A nanobody against a CopG family regulator

Target, a CopG family transcriptional regulator from Frankiaceae: MAVQTEIPRERVSYYLSKPIIDAVERLTLELSLELGKRVTKADVVDGLLTLGLDQRAKLVREIRKSKGL

Starting nanobody (VHH): QVQLQESGGGLVQAGGSLRLSCAGSGRLSRLDLIAWFRQAPGKEREFVSSILVSKDSTVYRDSVKGRFTIARDNAANAVYLQMNSLKPEDTAVYYCAAYDKSLNSHYWGQGTQVTVSS

The predicted pose of the binder on its target:
Amino acid sequence: MAVQTEIPRERVSYYLSKPIIDAVERLTLELSLELGKRVTKADVVDGLLTLGLDQRAKLVREIRKSKGL
Amino acid sequence: QVQLQESGGGLVQAGGSLRLSCAGSGRLSRLDLIAWFRQAPGKEREFVSSILVSKDSTVYRDSVKGRFTIARDNAANAVYLQMNSLKPEDTAVYYCAAYDKSLNSHYWGQGTQVTVSS
Repeated sequence: MAVQTEIPRERVSYYLSKPIIDAVERLTLELSLELGKRVTKADVVDGLLTLGLDQRAKLVREIRKSKGL
Repeated sequence: QVQLQESGGGLVQAGGSLRLSCAGSGRLSRLDLIAWFRQAPGKEREFVSSILVSKDSTVYRDSVKGRFTIARDNAANAVYLQMNSLKPEDTAVYYCAAYDKSLNSHYWGQGTQVTVSS
């Protein structure tokens, strides 16, 4: 069964901290193993952002922390 | 191309320890990720721990952090899971698994039973 979304994708770039970059790379390997299918960095990033975009209060708290506020 | 075989499971009292071993028929050092999963009766298989082969860096599910340790031994061509302070909730079949990114190949062992009695 192949169910594919028709949501368009575009290439974008962000300047990220090294620990986040490393975590995404690890997750691609772990999830590829766990799901038994190739998982890309794009899949991981889309998934993480999807989980996080409605977490406004938690996001404000994290940004305050990273900026020492 | 790689066959994985777990060993070291058994029956243990709560608070006890076990060390699981995962031996490979091919060189484990050529793989990208080696991991332990577990499955309790009536539950979905769940991630326990992984080690990135290139960096020897490790990750643990929260419920085992501080109690379990994953490690590689290249000379023995094996990966271990040291399980301390075992709880009845740790009762499951434990599976060794590995991923080869270049071949997009997944390898799973047959599992070893761990039973923790109260």

The site is a helical stretch of the target around Asp22 to Glu34, plus the loop from Gly36 to Arg38. The starting binder covers the target's Leu29 and Leu33 with CDR1, CDR3 and framework side chains, while CDR2 faces the target's charged Asp22, Arg26 and Glu30. Numbering is sequential along each chain, not by an antibody scheme. All structures here are computed models, and the binding outcomes are predictions, not measurements.

Substitutions always refer to the binder. Each round is built on, and compared with, the working design, meaning the best so far.

Round 1. What happens with L33F, L52R and S57T? Prediction: The effect is strongly negative, and the starting sequence remains the working design. The binder's Leu33 originally rests against target Leu29, Glu30 and Leu33, while its Leu52 touches target Arg26 and its Ser57 hydrogen-bonds to that arginine. The variant cannot be placed reliably. Crowding by phenylalanine, or repulsion between arginines, might be responsible.

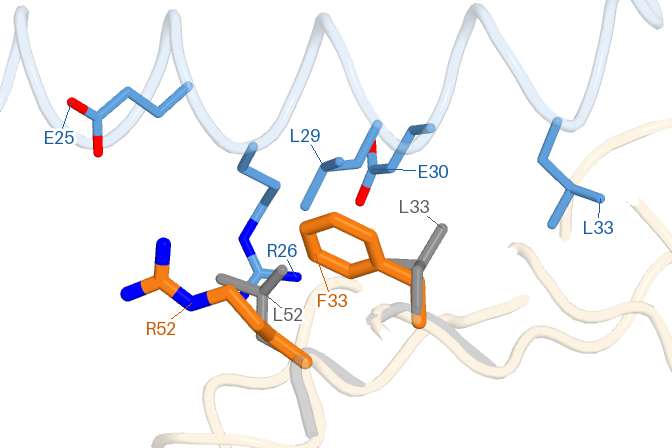
L33F and L52R, overlaid on the earlier pose near target Arg26, Leu29, Glu30 and Leu33, with old side chains gray, new ones orange and target residues blue. Here and below, any dashes link polar atoms that lie close in one sampled model; some don't hold up in repeat predictions, and the text doesn't count them.

Round 2. How does the binder respond to V59H and N104D? Prediction: The modelled interaction gets stronger, and both are carried forward. His59 in CDR2 lies against target Arg26, as valine did, and Asp104 in CDR3 keeps asparagine's contact with target Arg38. The binder's Ser50 and Leu52 lose their contacts with Arg26. A flat ring or a negative charge could each suit an arginine neighbor, but the contacts alone do not explain the gain.

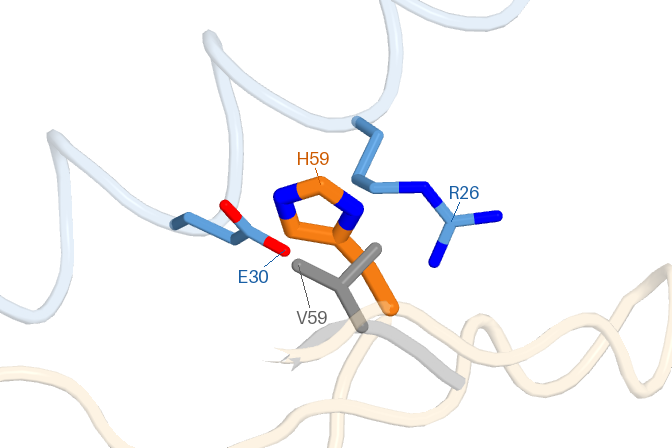
V59H with target Arg26 and Glu30.

Round 3. What do L33S and S50R do? Prediction: They are computed to be very unfavorable and are discarded. In the working design, binder Leu33 covers target Leu29 and Glu30, and binder Ser50 hydrogen-bonds to Glu30. No dependable pose emerges for the variant. Serine at 33 gives up nonpolar surface, and arginine at 50, though opposite in charge to the glutamate, may not fit.

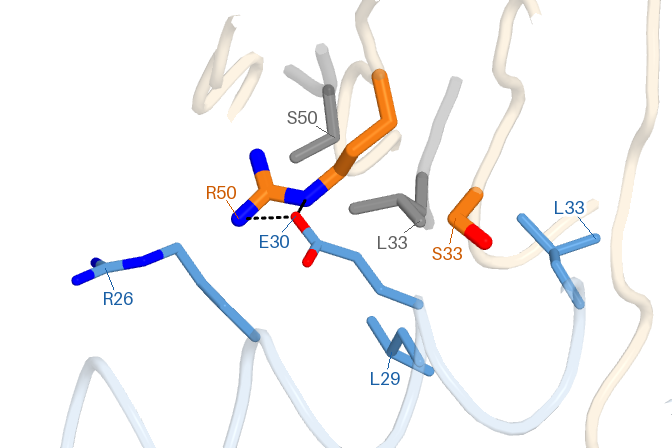
S50R and L33S with target Arg26, Leu29, Glu30 and Leu33.

Round 4. What follows from L52V and D104N? Prediction: The effect is positive, and this becomes the working design. Leu52 in CDR2 only grazes target Leu29, whereas Val52 sits against both Leu29 and Arg26. The restored Asn104 still touches target Arg38. The shorter, branched valine may nestle better against the helix, although it is not tested alone.

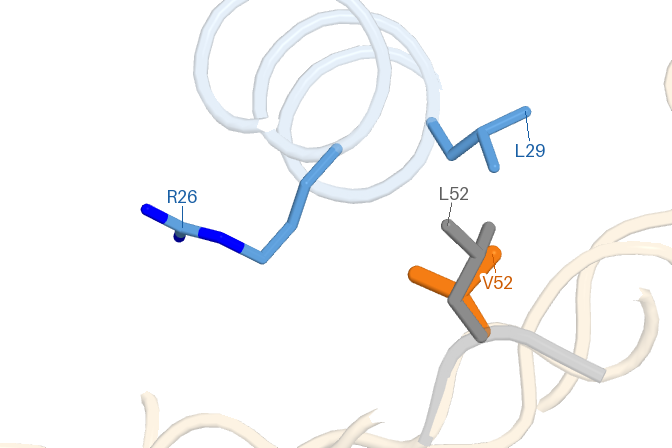
L52V with target Arg26 and Leu29.

Round 5. How do L33R and A97G fare? Prediction: The modelled interaction gets much weaker, so neither is kept. The binder adopts a different pose. Its Arg33 leaves leucine's partners, target Leu29 and Glu30, to hydrogen-bond with the backbone of Glu34 and touch Gly36. Gly97 in CDR3 hardly reaches target Leu33, which alanine contacted. The new hydrogen bond apparently cannot replace the lost nonpolar fit.

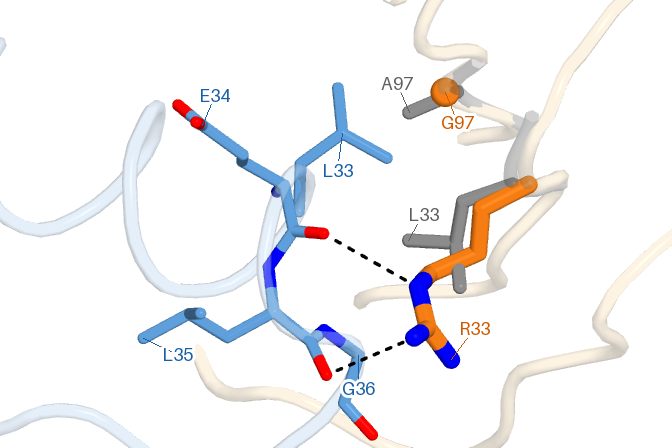
L33R and A97G near target Leu33, Glu34 and Gly36, with the old binder overlaid on the new pose.

Round 6. What is the effect of H59V, D100R and N104D? Prediction: The trio is very harmful and is set aside. In the working design, His59 both touches and hydrogen-bonds to target Arg26; valine can only touch it. Binder position 100 has no consistent partner before or after, and 104 stays against target Arg38. The missing hydrogen bond is a plausible cause, though the other substitutions may contribute.

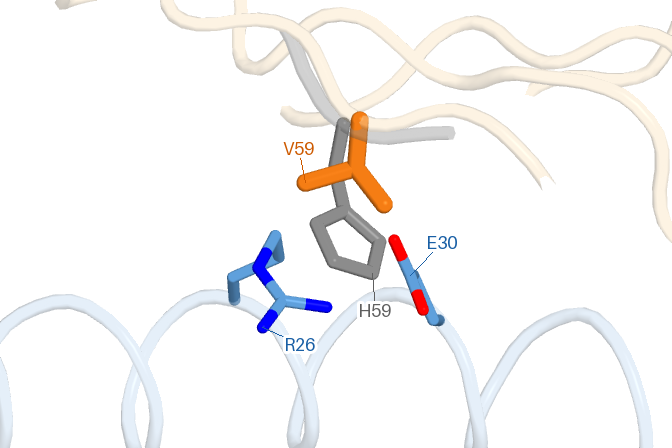
H59V beside target Arg26 and Glu30.

Round 7. What comes of D100N and N104D? Prediction: The pair is harmless but brings no clear gain, so the working design stands. Binder position 100 still makes no lasting contact, and Asp104 meets target Arg38 as asparagine did. Elsewhere, binder Lys101 approaches the like-charged target Lys41, and Val52 loses target Leu29. Asp104 appears tolerable, at least in this combination.

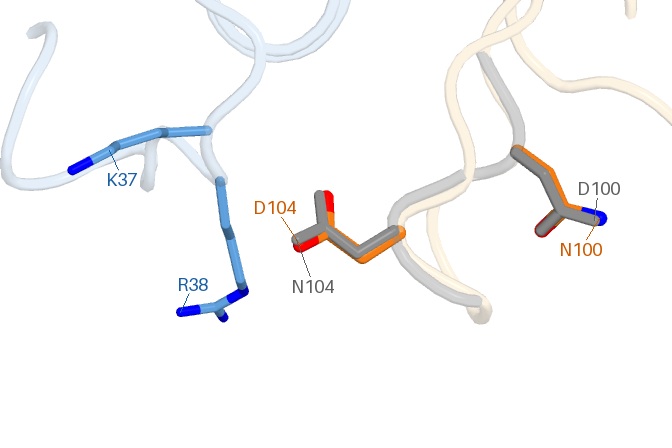
N104D and D100N with target Lys37 and Arg38.

Round 8. How does the design take D32E and S50K? Prediction: The effect is strongly negative, and both are dropped. Asp32 in CDR1 normally touches target Leu29, and binder Ser50 bonds to target Glu30. With both side chains lengthened, the binder's placement is uncertain. As in round 3, offering Glu30 a positive charge does not pay off, perhaps for lack of room.

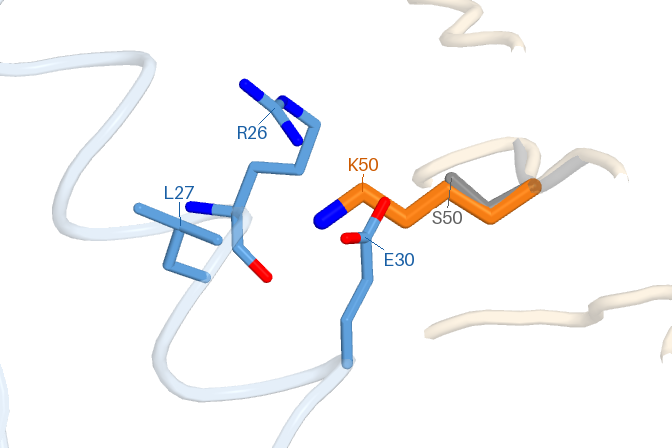
S50K, overlaid on the earlier pose, with target Arg26, Leu27 and Glu30.

Round 9. What results from A35P, Y99L and S102R? Prediction: The set is computed to be highly unfavorable and is not kept. Tyr99 in CDR3 spans target Leu29, Ser32 and Leu33, but leucine reaches only the leucines. Binder Pro35, like alanine, just brushes target Leu33, and position 102 has no regular partner either way. The pose shifts: framework Arg45 and Phe47 gain hydrogen bonds to target Leu33 and Glu34, respectively, while binder Asp32 and Val52 leave Leu29 and Ser50 fits less closely against Glu30. The smaller residue at 99, or proline's backbone constraint, may unsettle the fit.

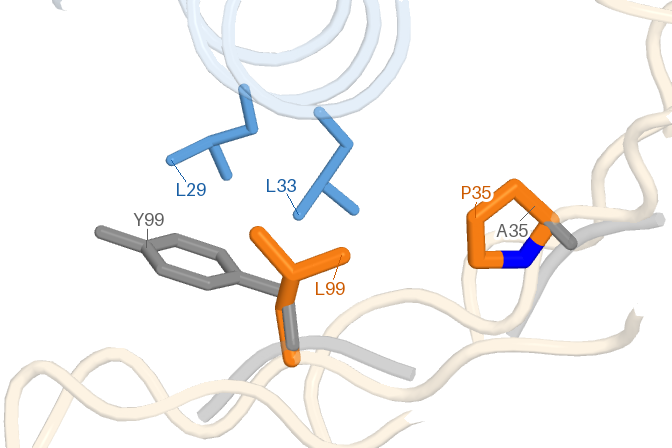
Y99L and A35P near target Leu29 and Leu33, with the old binder overlaid on the new pose.

Round 10. What about H59V and N104D as a pair? Prediction: The modelled interaction is far weaker, leaving the working design unchanged. Val59 again touches target Arg26 without histidine's hydrogen bond, and Asp104 stays on target Arg38. This repeats round 6 without D100R. Since N104D is tolerated in round 7, losing His59 is the likeliest cause.

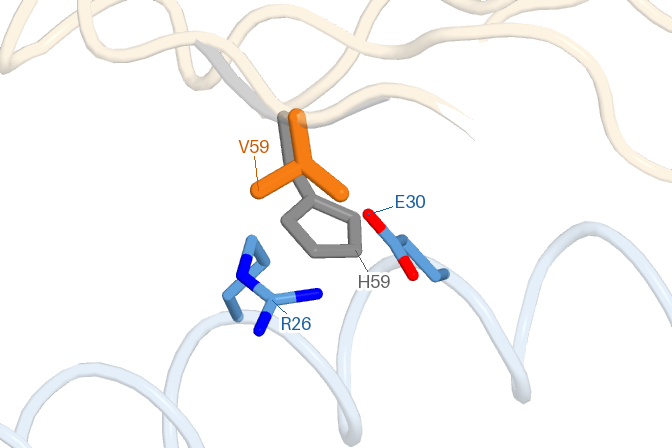
H59V with target Arg26 and Glu30.

Round 11. What happens with D32S, S50D and Y99A? Prediction: They are very harmful together and are discarded. The original binder residues meet target Leu29 (Asp32), Glu30 (Ser50), and Leu29, Ser32 and Leu33 (Tyr99). The variant yields no trustworthy pose. Aspartate at 50 would face a like charge on Glu30, and alanine at 99 removes a broad aromatic surface; either could be costly.

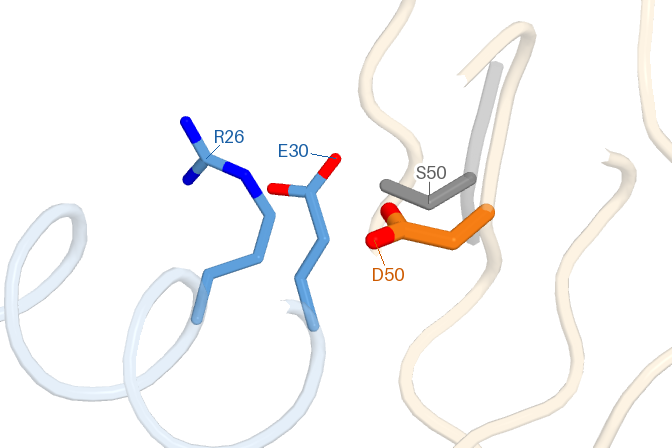
S50D with target Arg26 and Glu30.

Round 12. How do S50Y and Y99L affect the complex? Prediction: The effect is again strongly negative, and neither is retained. The modelling cannot settle where this variant sits. A bulky ring replaces the small serine that bonds to target Glu30, while leucine replaces the tyrosine covering target Leu29, Ser32 and Leu33. One spot may be overfilled and the other underfilled.

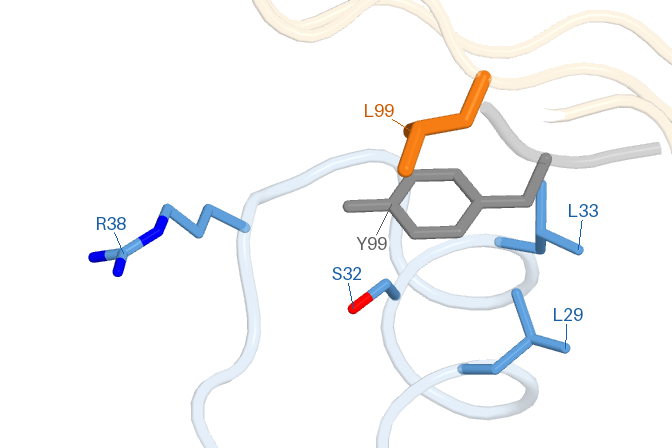
Y99L with target Leu29, Ser32, Leu33 and Arg38.

Round 13. What do A35W and H59Q bring? Prediction: The pair is computed to be very unfavorable and is dropped. Binder Ala35 lies just within reach of target Leu33, and His59 bonds to target Arg26; the variant's contacts are too uncertain to read. Tryptophan may be too large for the space. Glutamine can hydrogen-bond, but this result cannot show whether it could stand in for histidine.

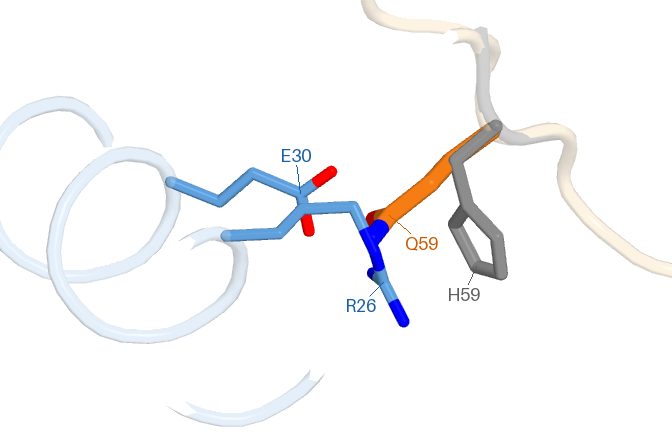
H59Q, overlaid on the earlier pose, with target Arg26 and Glu30.

Round 14. How does the binder fare with A97T and Y99W? Prediction: The modelled interaction gets much weaker, and the working design stays. Binder Ala97 and Tyr99 both contact target Leu33, with the tyrosine extending to Leu29 and Ser32. Enlarging both leaves no convincing pose. Together with rounds 5 and 9, this suggests that the patch needs a matching shape more than added or reduced bulk.

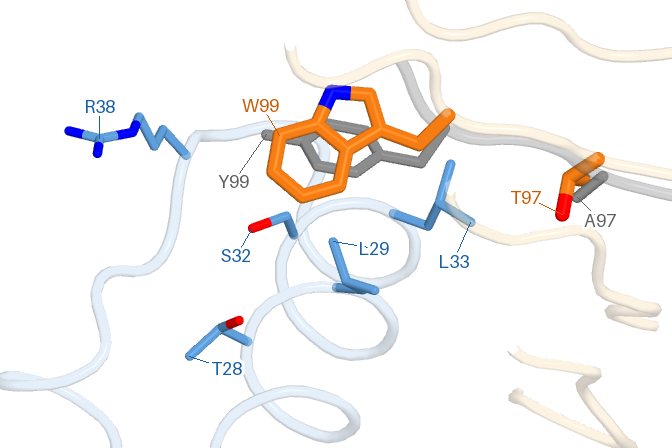
Y99W and A97T with target Leu29, Ser32 and Leu33.

Round 15. What follows from D32W, L33F and S50R? Prediction: The combination is severely harmful and is not carried forward. Binder Asp32 and Leu33 ordinarily adjoin target Leu29, while Leu33 and Ser50 meet target Glu30. All three replacements are larger, and the binder finds no well-defined position. Crowding along the helix is a reasonable inference, though no one substitution can be blamed.

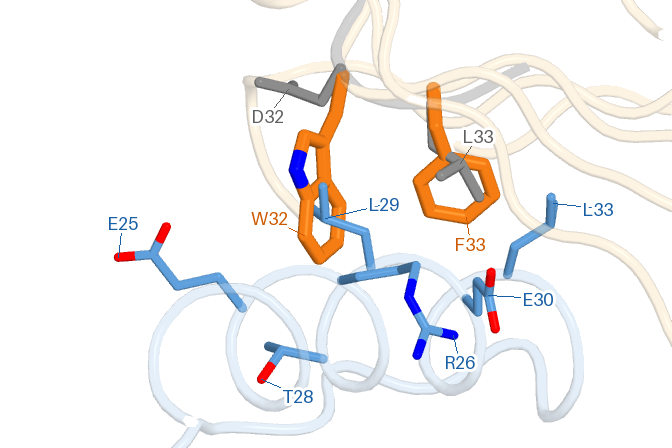
L33F and D32W, overlaid on the earlier pose, near target Leu29, Glu30 and Leu33.

Round 16. What is the effect of D56N, N104D and H106R? Prediction: The set is helpful and becomes the working design. His106 in CDR3 touches only target Gly36, whereas Arg106 hydrogen-bonds to the backbone of Ser32 and lies along target Leu33, Gly36 and Lys37. Binder position 56 has no stable contact before or after, and 104 remains on target Arg38. Arginine's reach, which lets it bond near the end of the helix, probably explains the gain, although it is not isolated.

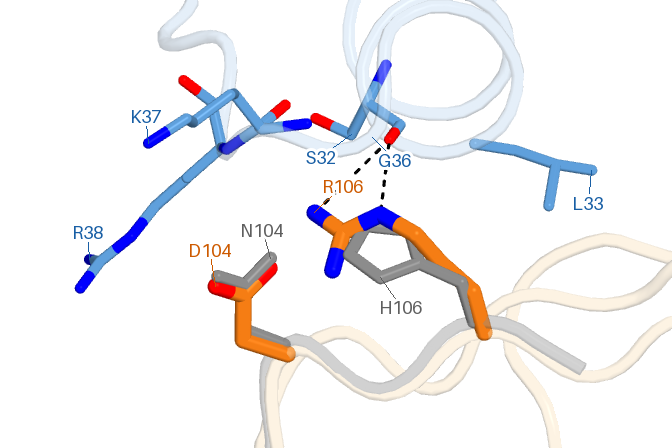
H106R and N104D with target Ser32, Leu33, Gly36, Lys37 and Arg38.

Round 17. What comes of K55R and D104Y? Prediction: The effect is negative, so both are left behind. Lys55 in CDR2 forms salt bridges with target Asp22 and Glu25, despite the nearby target Lys18; arginine keeps only Glu25. Tyr104 still touches target Arg38. Binder Arg106 trades its backbone bond with Ser32 for bonds to target Leu33 and Glu34, and loses Lys37. The lost salt bridge, the lost negative charge at 104 or this rearrangement could each matter.

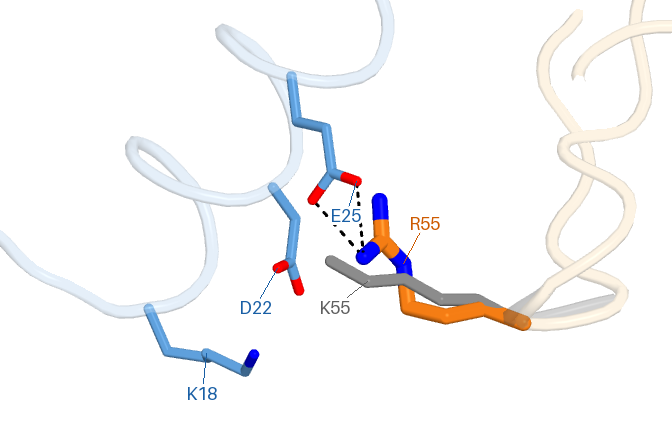
K55R with target Lys18, Asp22 and Glu25.

Round 18. How do S50G and D104Q turn out? Prediction: The modelled interaction becomes far weaker, and neither is kept. Glycine removes the hydroxyl that bonds to target Glu30, and glutamine replaces the aspartate beside target Arg38. No credible pose results. Glycine adds no bulk, so crowding cannot explain every loss involving position 50; serine's hydrogen bond itself may be important.

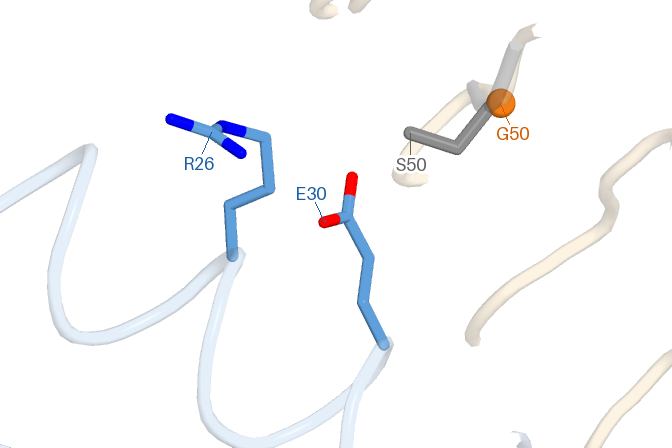
S50G, overlaid on the earlier pose, with target Arg26 and Glu30.

The best design overall comes from round 16 and carries L52V, D56N, V59H, N104D and H106R. It is predicted to be far more favorable than the start, with moderate confidence in its modelled interface.

Final nanobody: QVQLQESGGGLVQAGGSLRLSCAGSGRLSRLDLIAWFRQAPGKEREFVSSIVVSKNSTHYRDSVKGRFTIARDNAANAVYLQMNSLKPEDTAVYYCAAYDKSLDSRYWGQGTQVTVSS

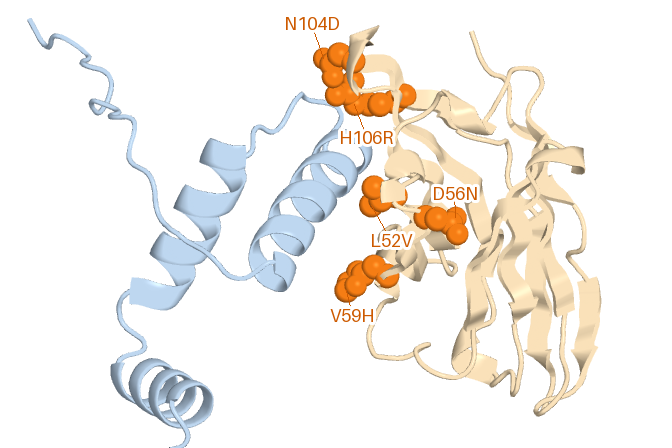
The whole final complex, with the target pale blue, the binder pale orange and side chains that differ from the start as orange spheres.

What does this target want from a binder? The predictions favor a close, mostly nonpolar fit around target Leu29 and Leu33, supplied by binder Leu33, Ala97 and Tyr99, with Asp32 alongside and the untested framework residues Phe37 and Trp108. At target Glu30 they favor a small hydrogen-bond donor, Ser50. At target Arg26 they favor a ring that can hydrogen-bond, His59, with compact Val52 nearby.

At the edges, the favored residues are Lys55, reaching target Asp22 and Glu25, and a long donor, Arg106, reaching the Ser32 backbone and the adjoining loop. Either aspartate or asparagine serves at 104, beside target Arg38.

The predictions argue against returning 59 to valine, replacing Ser50, or changing the size or polarity of binder residues 32, 33, 35, 97 and 99. Every round combines substitutions, so these warnings are firmer for the combinations than for any single residue.